User: The target is a CRAL-TRIO domain-containing protein from an unclassified Prasinovirus, possibly just one domain of it: MDWLRFDPDPDAGILRVEILVGRLIELQPATLEETDEFCKEIYPILDKITRTCLTHDLKQICTANMEGVDMTGIKPVTMMRIIWNIYEHTKSCILLQKCEVHGGGSLFNTLVDAVKGFLPRFMRGMIVLI

The starting design is a 67-residue minibinder: MFEHLLIILIFFLPVLPNVDLSDEEVDEMVDEVFDKASEETKEFFKIVIKFVMRVIRRYRRRSRRRR

Predicted complex (target, then binder):
């Protein structure tokens, strides 16, 4: 699986997770049934990320790289299902310190600012737009 | 409780600009995509996604007129 990478740095107390959005769009399933089968391949990787974080007492920094990505190919139903399935699988063990988004653009940054109003104040600093 | 759900919303935001969904279409999509979520979670997503769709439409109107 080449669109989801992680790199533990125990000396820094962090585990870096990188999501290559362009590659994920290329691999995205066509139906919800195919999406759920696709996610079964993700779950072992998520479990390894969780075990690594717990074993070494690490916090996650998640990076979503959207630089140069053509977002018009997104299938919204299946992509949102992937995101939900990942959350549902990991929700009891999410150790997120920060989420960095690269190359999101003006509209995406506007949406992030609009949605921050739903976040508790202490969480608003966890989202970094680059 | 909902703190983690709010973070997930950030990952939804790249998806939404590429669709033009009515309020009814948002309701149908949320019920289908999040079919195993609680009714409370579904209602939260319906509210936030409809809000995001309004922000997108407003942004696009402003961009066209501002040029």
């Amino acid at each position: 699986m080449d669109w989801l990478r992680f790199d533990p740095d125990p000396d820094a107390g962090i585990l870096r997770v990188e999501i290559l959005v362009g590659r994920l769009i290329e691999l995205q399933p066509a139906t919800l049934e195919e999406t759920d089968e696709f996610c079964k391949e993700i779950y072992p990787i998520l479990d390894k990320i969780t075990r690594t974080c717990l074993t070494h007492d690490l916090k996650q920094i998640c990076t979503a790289n959207m630089e140069g990505v053509d977002m018009t190919g997104i299938k919204p139903v299946t992509m949102m299902r992937i995101i939900w399935n990942i959350y549902e699988h990991t929700k009891s063990c999410i150790l997120l310190q920060k989420c960095e988004v690269h190359g999101g653009g003006s509209l995406f940054n506007t949406l992030v600012d609009a949605v921050k109003g739903f976040l508790p104040r202490f969480m608003r600093g966890m989202i970094v737009l680059i | 409780m909902f703190e983690h759900l709010l973070i997930i919303l950030i990952f939804f935001l790249p998806v939404l600009p590429n669709v033009d969904l009515s309020d009814e279409e948002v309701d149908e999509m949320v019920d289908e995509v999040f079919d195993k979520a609680s009714e409370e979670t579904k209602e939260f997503f319906k509210i936030v996604i409809k809000f995001v769709m309004r922000v997108i439409r407003r942004y696009r109107r402003r961009s066209r007129r501002r040029r």

Where do they meet?

Expert: At a largely hydrophobic, mostly helical site. Binder helix 1 lies against target M80, I83, Y87, F108 and M123. Helix 2 and the following loop meet target M80, R81 and W84, while helix 3 covers target W84, L107, L111 and F118. These structures and all the binding effects discussed here, however believable, are computed rather than measured.

User: The starting sequence is our first working design. With L5A, L13F, D35N and Y59Q, is binding tightened or loosened?

Expert: Loosened, by the look of the prediction. In helix 1, F13 keeps target F108 and V115 but loses L111 and V112, and A5 hardly reaches target Y87. Loop residue N35 gives up the salt bridge to target R81, and Q59 in helix 3 loses the hydrogen bond to target S106. Any of these losses could contribute.

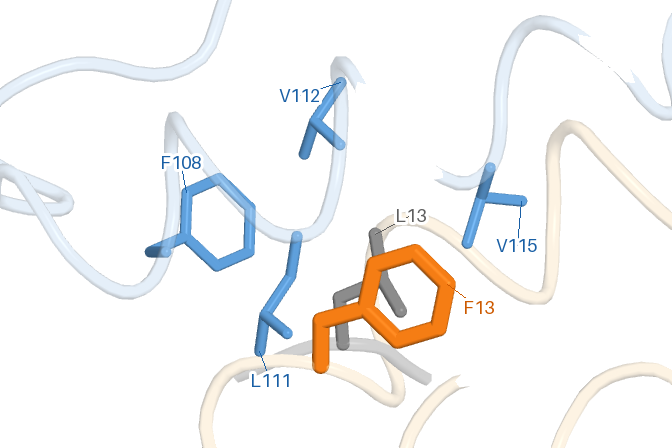
L13F beside target F108, L111, V112 and V115, with the old side chain gray, the new one orange and target residues blue. The close-ups each come from a single predicted structure, whose polar contacts are dashed; the discussion ignores those that don't recur across predictions.

User: Will I7A, V15Y and D35E let the binder engage the target more strongly?

Expert: No, less strongly, as modelled. Shortening binder I7 removes its contact with target M123. Further along helix 1, Y15 trades target P76 and M80 for M71 and M79. E35 preserves the salt bridge, so altered hydrophobic packing seems the likelier cause.

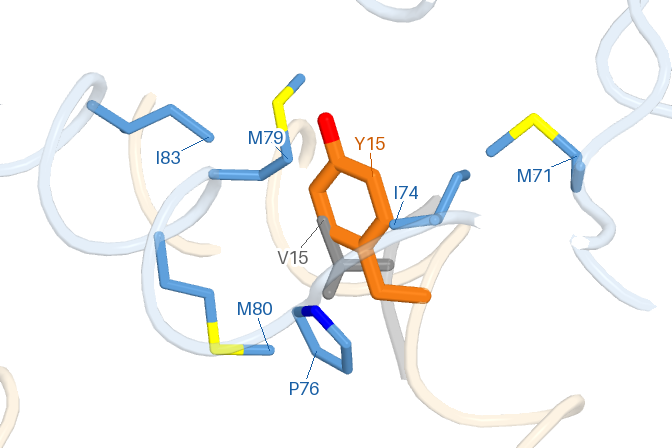
V15Y among target M71, I74, P76, M79 and M80.

User: Which better describes the F34R variant: a stronger binder than the working design, or a weaker one?

Expert: A weaker one, in the prediction. Binder F34, in the loop after helix 2, rests against target M80 and W84, whereas arginine finds no lasting partner. A flexible, charged side chain is probably a poor substitute for a ring on this nonpolar patch.

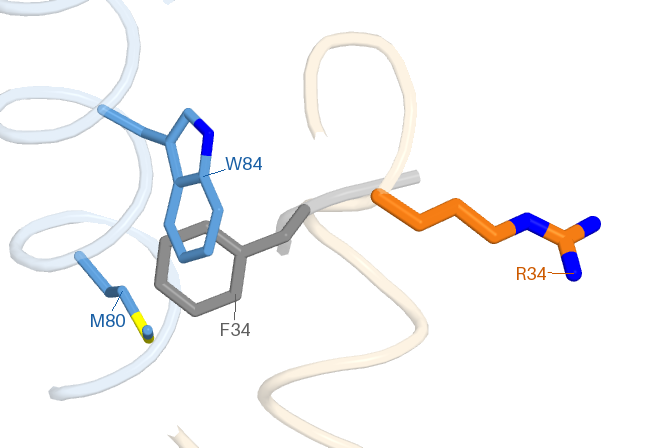
F34R with target M80 and W84.

User: Does I8V tighten binding or loosen it?

Expert: Seemingly neither, as computed, so I8 stays. Valine is one carbon smaller but still touches target Y87 from helix 1, which may be why the trim is tolerated.

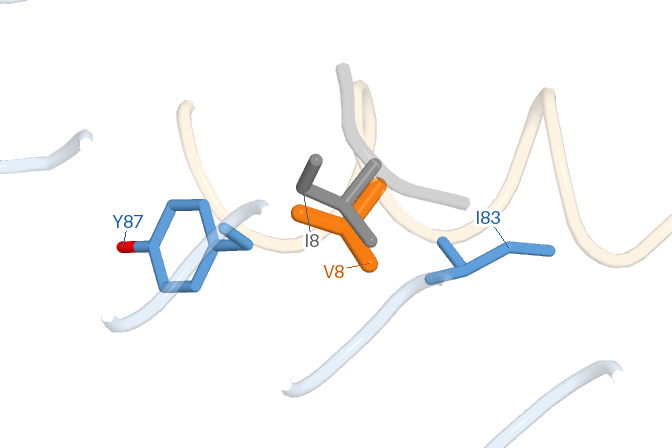
I8V near target I83 and Y87.

User: Will I8E, P14A and Y59I make the binder hold on more strongly?

Expert: No, about as strongly, the prediction says, and none is kept. E8 moves from target Y87 to I83 and W84, hydrogen bonding to the latter's backbone. A14 retains proline's contacts with target M66 and F108, while I59 loses target S106 and T110. Gains and losses may cancel.

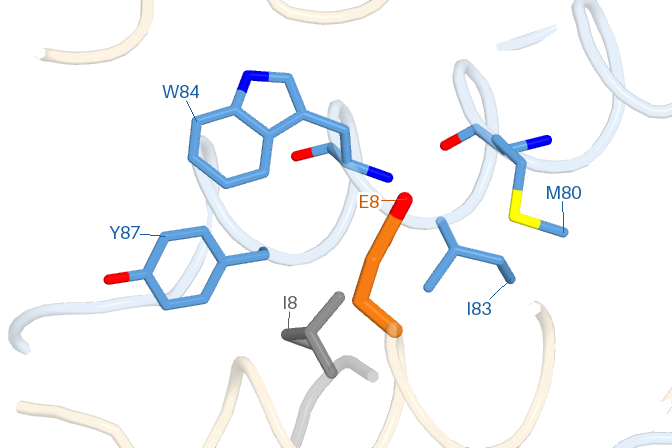
I8E with target M80, I83, W84 and Y87.

User: Is the F12K variant a stronger binder than the working design, or a weaker one?

Expert: A far weaker one, by prediction. Lysine at this helix 1 position still lies against target M80 and I83, as phenylalanine does, so the contacts alone don't explain the drop. The likely cost is burying a charge among nonpolar side chains, which cannot replace the water it loses.

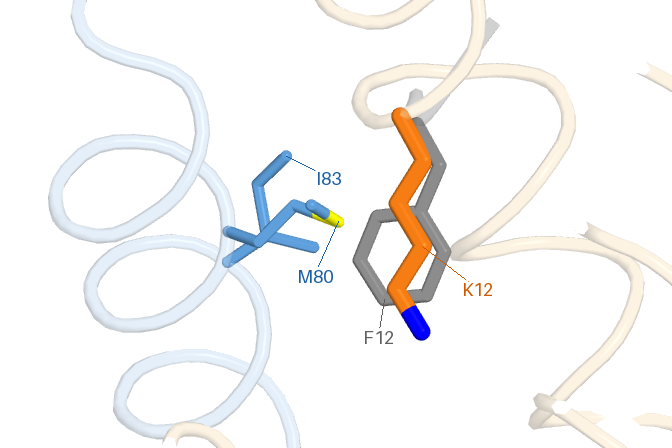
F12K against target M80 and I83.

User: With L13F, M29V and R60Y, is binding tightened or loosened?

Expert: Loosened, going by the model. F13 only grazes target L111, giving up leucine's broad contact, and V29 in helix 2 scarcely reaches target M80. Binder V15, L16 and F34 also lose that methionine. Y60 in helix 3 settles against target L107, apparently without making up the difference.

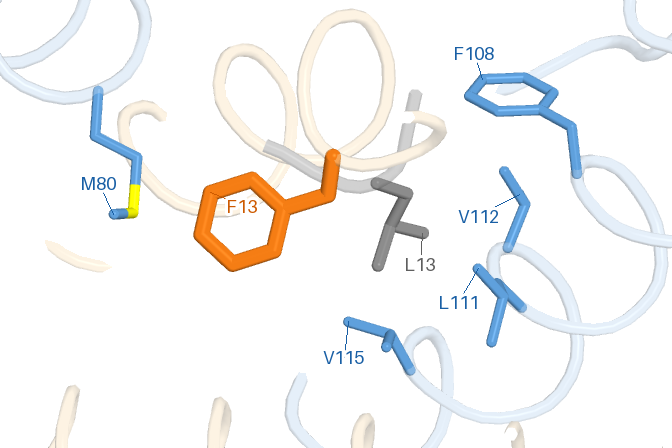
L13F with target M80, F108, L111, V112 and V115.

User: Will P17M let the binder engage the target more strongly?

Expert: Yes, more strongly, as predicted, and this variant becomes the working design. At the end of helix 1, proline touches target L107 and L111; methionine reaches target L107 and F108. Its longer, flexible side chain may fit better, though removing proline also frees the backbone.

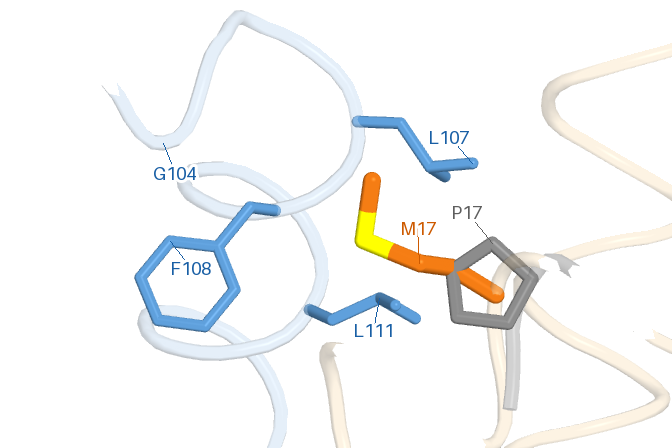
P17M beside target L107, F108 and L111.

User: Which describes the variant with L13M, N18I, F34Y and V55K: stronger or weaker?

Expert: Much weaker, as computed. In helix 3, K55 barely meets target L111, where valine sits snugly, and it brings a charge to a hydrophobic surface. M13 loses target V112 and Y34 loses target M80, although loop residue I18 adds target I74. The damage can't be assigned to one replacement.

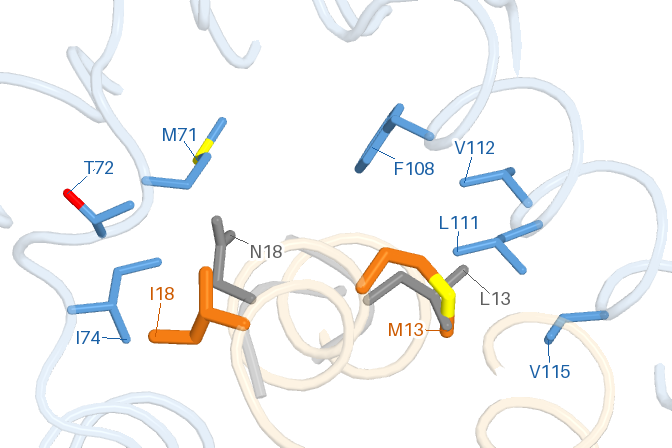
L13M and N18I with target M71, I74, F108, L111, V112 and V115.

User: With H4Y, I8L and M29R, does binding tighten or loosen?

Expert: It loosens, by the look of the model. In helix 1, Y4 gains target I94 and L8 adds target W84, but R29 leaves target M80 for V77. Losing that packing, or placing a positive charge near target R81, might outweigh the gains.

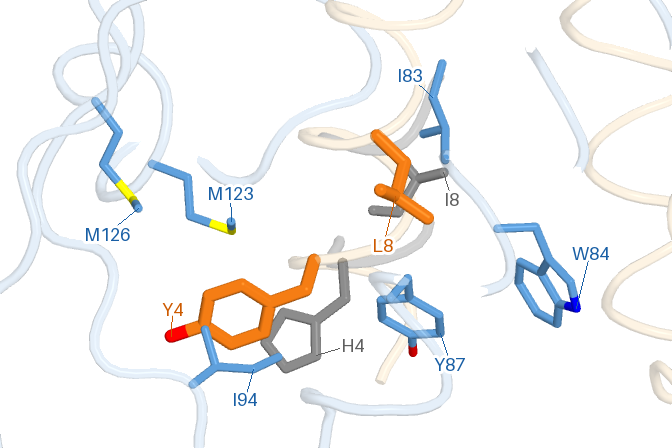
H4Y and I8L with target W84, Y87, I94 and M123.

User: Will I8R, A37Q and T41S give stronger engagement?

Expert: No, weaker engagement is expected. R8 keeps target Y87 and hydrogen bonds to its backbone, and loop residue Q37 stays on target W84. However, S41 in helix 3 loses that tryptophan, and binder L5, F11 and F34 each shed hydrophobic contact. The new hydrogen bond seems too little compensation.

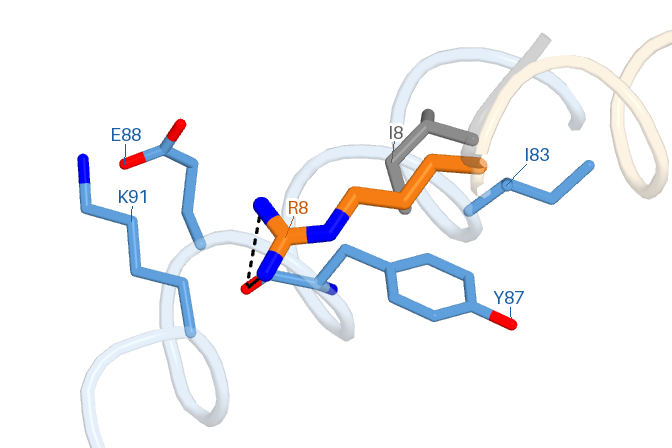
I8R near target I83, Y87, E88 and K91.

User: Is the M17S variant stronger or weaker than the working design?

Expert: Neither; it is predicted to bind equivalently, and M17 stays. Serine keeps target L107 but loses F108. That suggests the earlier gain owes more to removing proline than to methionine's reach.

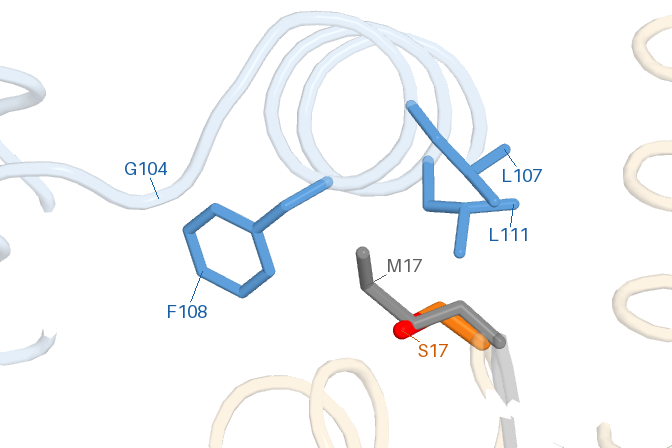
M17S beside target L107, F108 and L111.

User: With I7A, P14W and M29D, is binding tightened or loosened?

Expert: Loosened, according to the prediction. The bulky W14 in helix 1 reaches target V21, I25 and M71 but leaves F108. A7 loses target L119 and M123, and D29 exchanges target M80 for V77. Reaching new surface apparently does not repay the loss of established packing here.

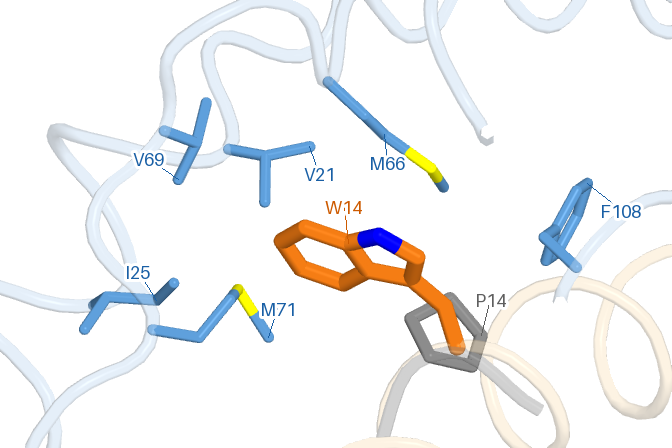
P14W among target V21, I25, M66, M71 and F108.

User: Will F12M, V15S and T41D let the binder engage more strongly?

Expert: Yes, more strongly in the model, and all three join the working design. M12 keeps target M80 and I83 and adds W84, staying nonpolar where lysine would be charged. S15 holds target P76 and M80 but releases I74, while D41 only brushes target W84. Binder I8 also gains target W84, and binder L16 regains target M80. Helix 1 may seat better, but no replacement can be credited alone.

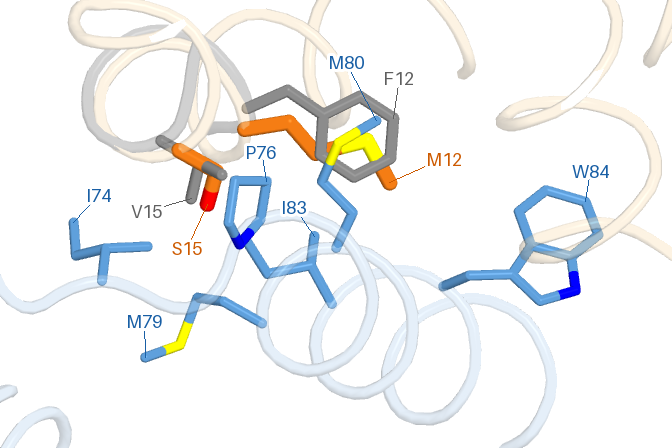
V15S and F12M with target I74, P76, M80, I83 and W84.

User: Do L6F, L13K and F34V make a stronger binder or a weaker one?

Expert: A far weaker one, as predicted. The binder can't be placed reliably, so there are no new contacts to read. In the working design, binder L6 touches target F118 and L119, and binder F34 touches target M80 and W84. Binder L13 nestles among target F108, L111, V112 and V115, so a charge there is a plausible cause, though not an isolated one.

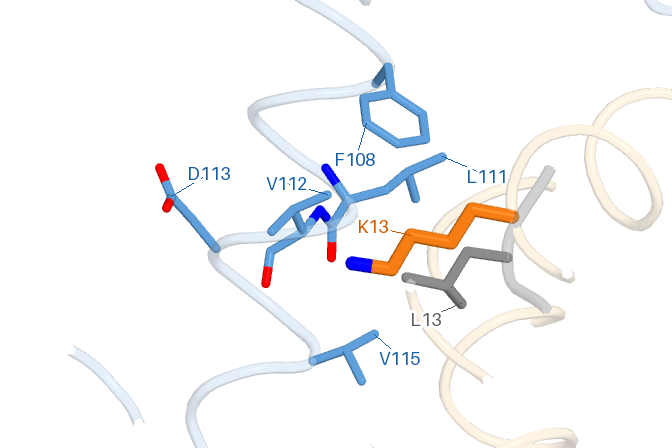
L13K with target F108, L111, V112 and V115.

User: With H4W, D35N, K36D and Y59W, is binding tightened or loosened?

Expert: Tightened, by the look of the prediction, and all four are carried forward. Where histidine touches target Y87, W4 spreads over target I94, L96, M123 and M126, a nonpolar patch suited to a large ring. N35 gives up the salt bridge to target R81, but D36, replacing a lysine with no stable contact, takes it over and hydrogen bonds to target W84. W59 still covers target S106, L107 and T110, without tyrosine's hydrogen bond. Their separate contributions are unknown.

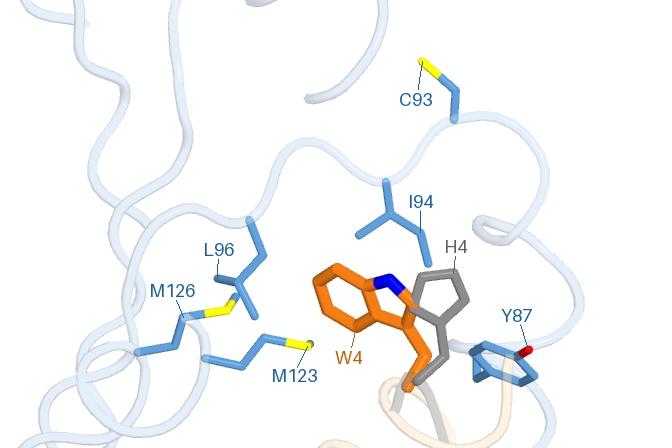
H4W among target Y87, I94, L96, M123 and M126.

User: Will P14V, L16I, M29I and V33F strengthen the binder's hold?

Expert: No, the computed hold is much weaker. In helix 2, V33 touches target V77, M80 and R81, and its backbone hydrogen bonds to that arginine; F33 meets only target L32 and V77. I16 nearly loses target M80, while V14 and I29 keep their partners and add others. The larger ring may push helix 2 out of position.

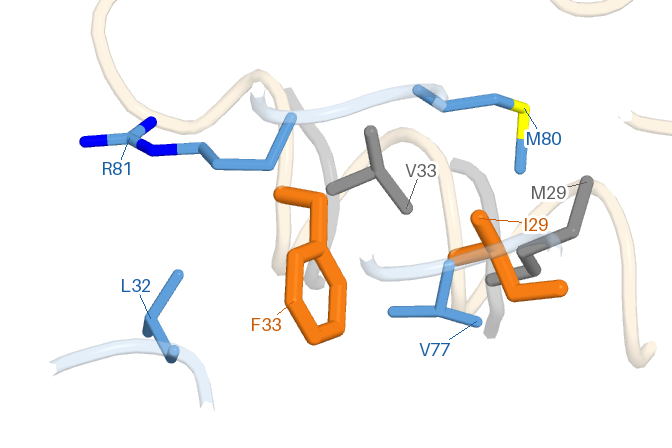
V33F and M29I with target L32, V77, M80 and R81.

User: Which better describes the N18F, F34Y and A37L variant: stronger or weaker?

Expert: Far weaker, as modelled. The local contacts don't explain it: F18 keeps target T72 and adds M71, Y34 keeps target M80 and W84, and L37 stays on target W84. Binder E3 and W4 both lose target M123, so the bulkier loop residues may shift the whole binder.

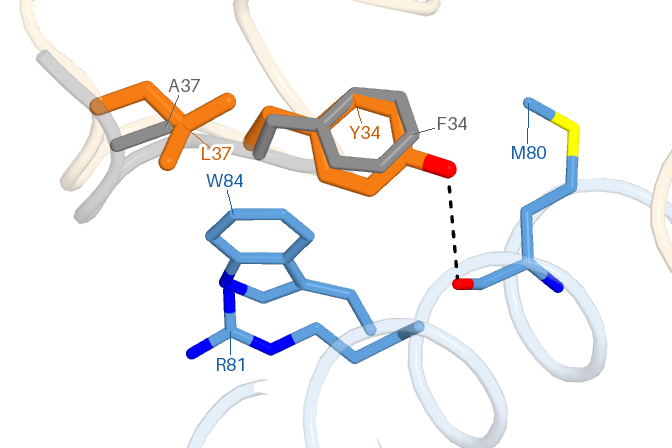
F34Y and A37L beside target M80, R81 and W84.

User: With M29L, E32Y and R62K, is binding tightened or loosened?

Expert: Seemingly neither, in the prediction, so the working design stands. L29 preserves methionine's nonpolar contact with target M80. Nearby in helix 2, Y32 keeps target L32 and adds V77 without evident benefit. Binder position 62 has no stable contact as either arginine or lysine.

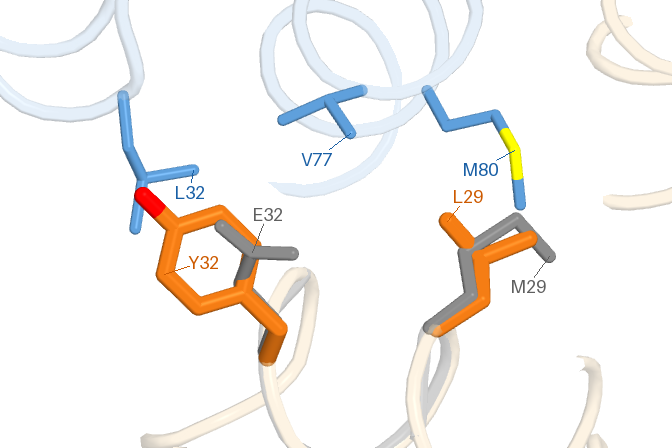
E32Y and M29L with target L32, V77 and M80.

User: Which design comes out best overall?

Expert: The one carrying H4W, F12M, V15S, P17M, D35N, K36D, T41D and Y59W. It is predicted to bind far better than the start, with a confidently modelled interface. Its sequence is: MFEWLLIILIFMLPSLMNVDLSDEEVDEMVDEVFNDASEEDKEFFKIVIKFVMRVIRRWRRRSRRRR

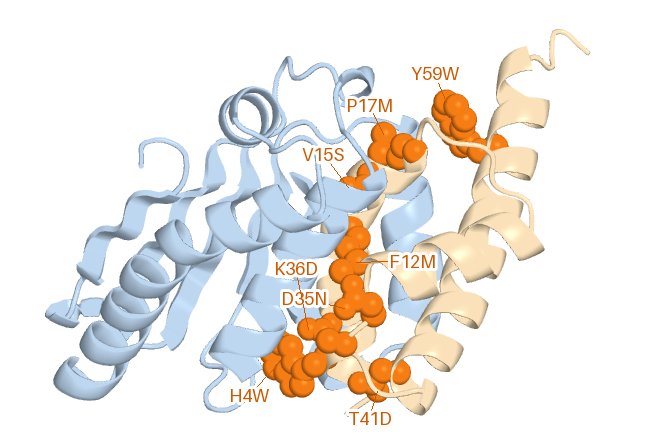
The final complex, with the target pale blue, the binder pale orange and side chains that differ from the start as orange spheres.

User: What does this target want from a binder?

Expert: The predictions favor a broadly hydrophobic helix 1. That means a large ring at binder position 4 against target I94 and M123, isoleucine at 7, an uncharged, nonpolar side chain at 12 against target M80 and I83, and leucine at 13 against target F108 and L111. Position 17 does better with methionine or serine than with proline, and position 8 tolerates some variation.

Beyond that helix, they favor methionine or leucine at binder position 29, compact valine at 33 and phenylalanine at 34, all around target M80. An acidic loop residue pairs with target R81, while helix 3 offers valine at 55 to target L111 and an aromatic ring at 59 to target L107 and T110.

The clearest things to avoid are lysine at binder position 12 and arginine at 34, each predicted to weaken binding by itself. Charges at 13, 29 or 55, alanine at 7, and extra bulk at 13, 33, 34 or 37 also appear only in variants predicted to be weaker. Those warnings, like most of the preferences, rest on combined replacements and are less certain.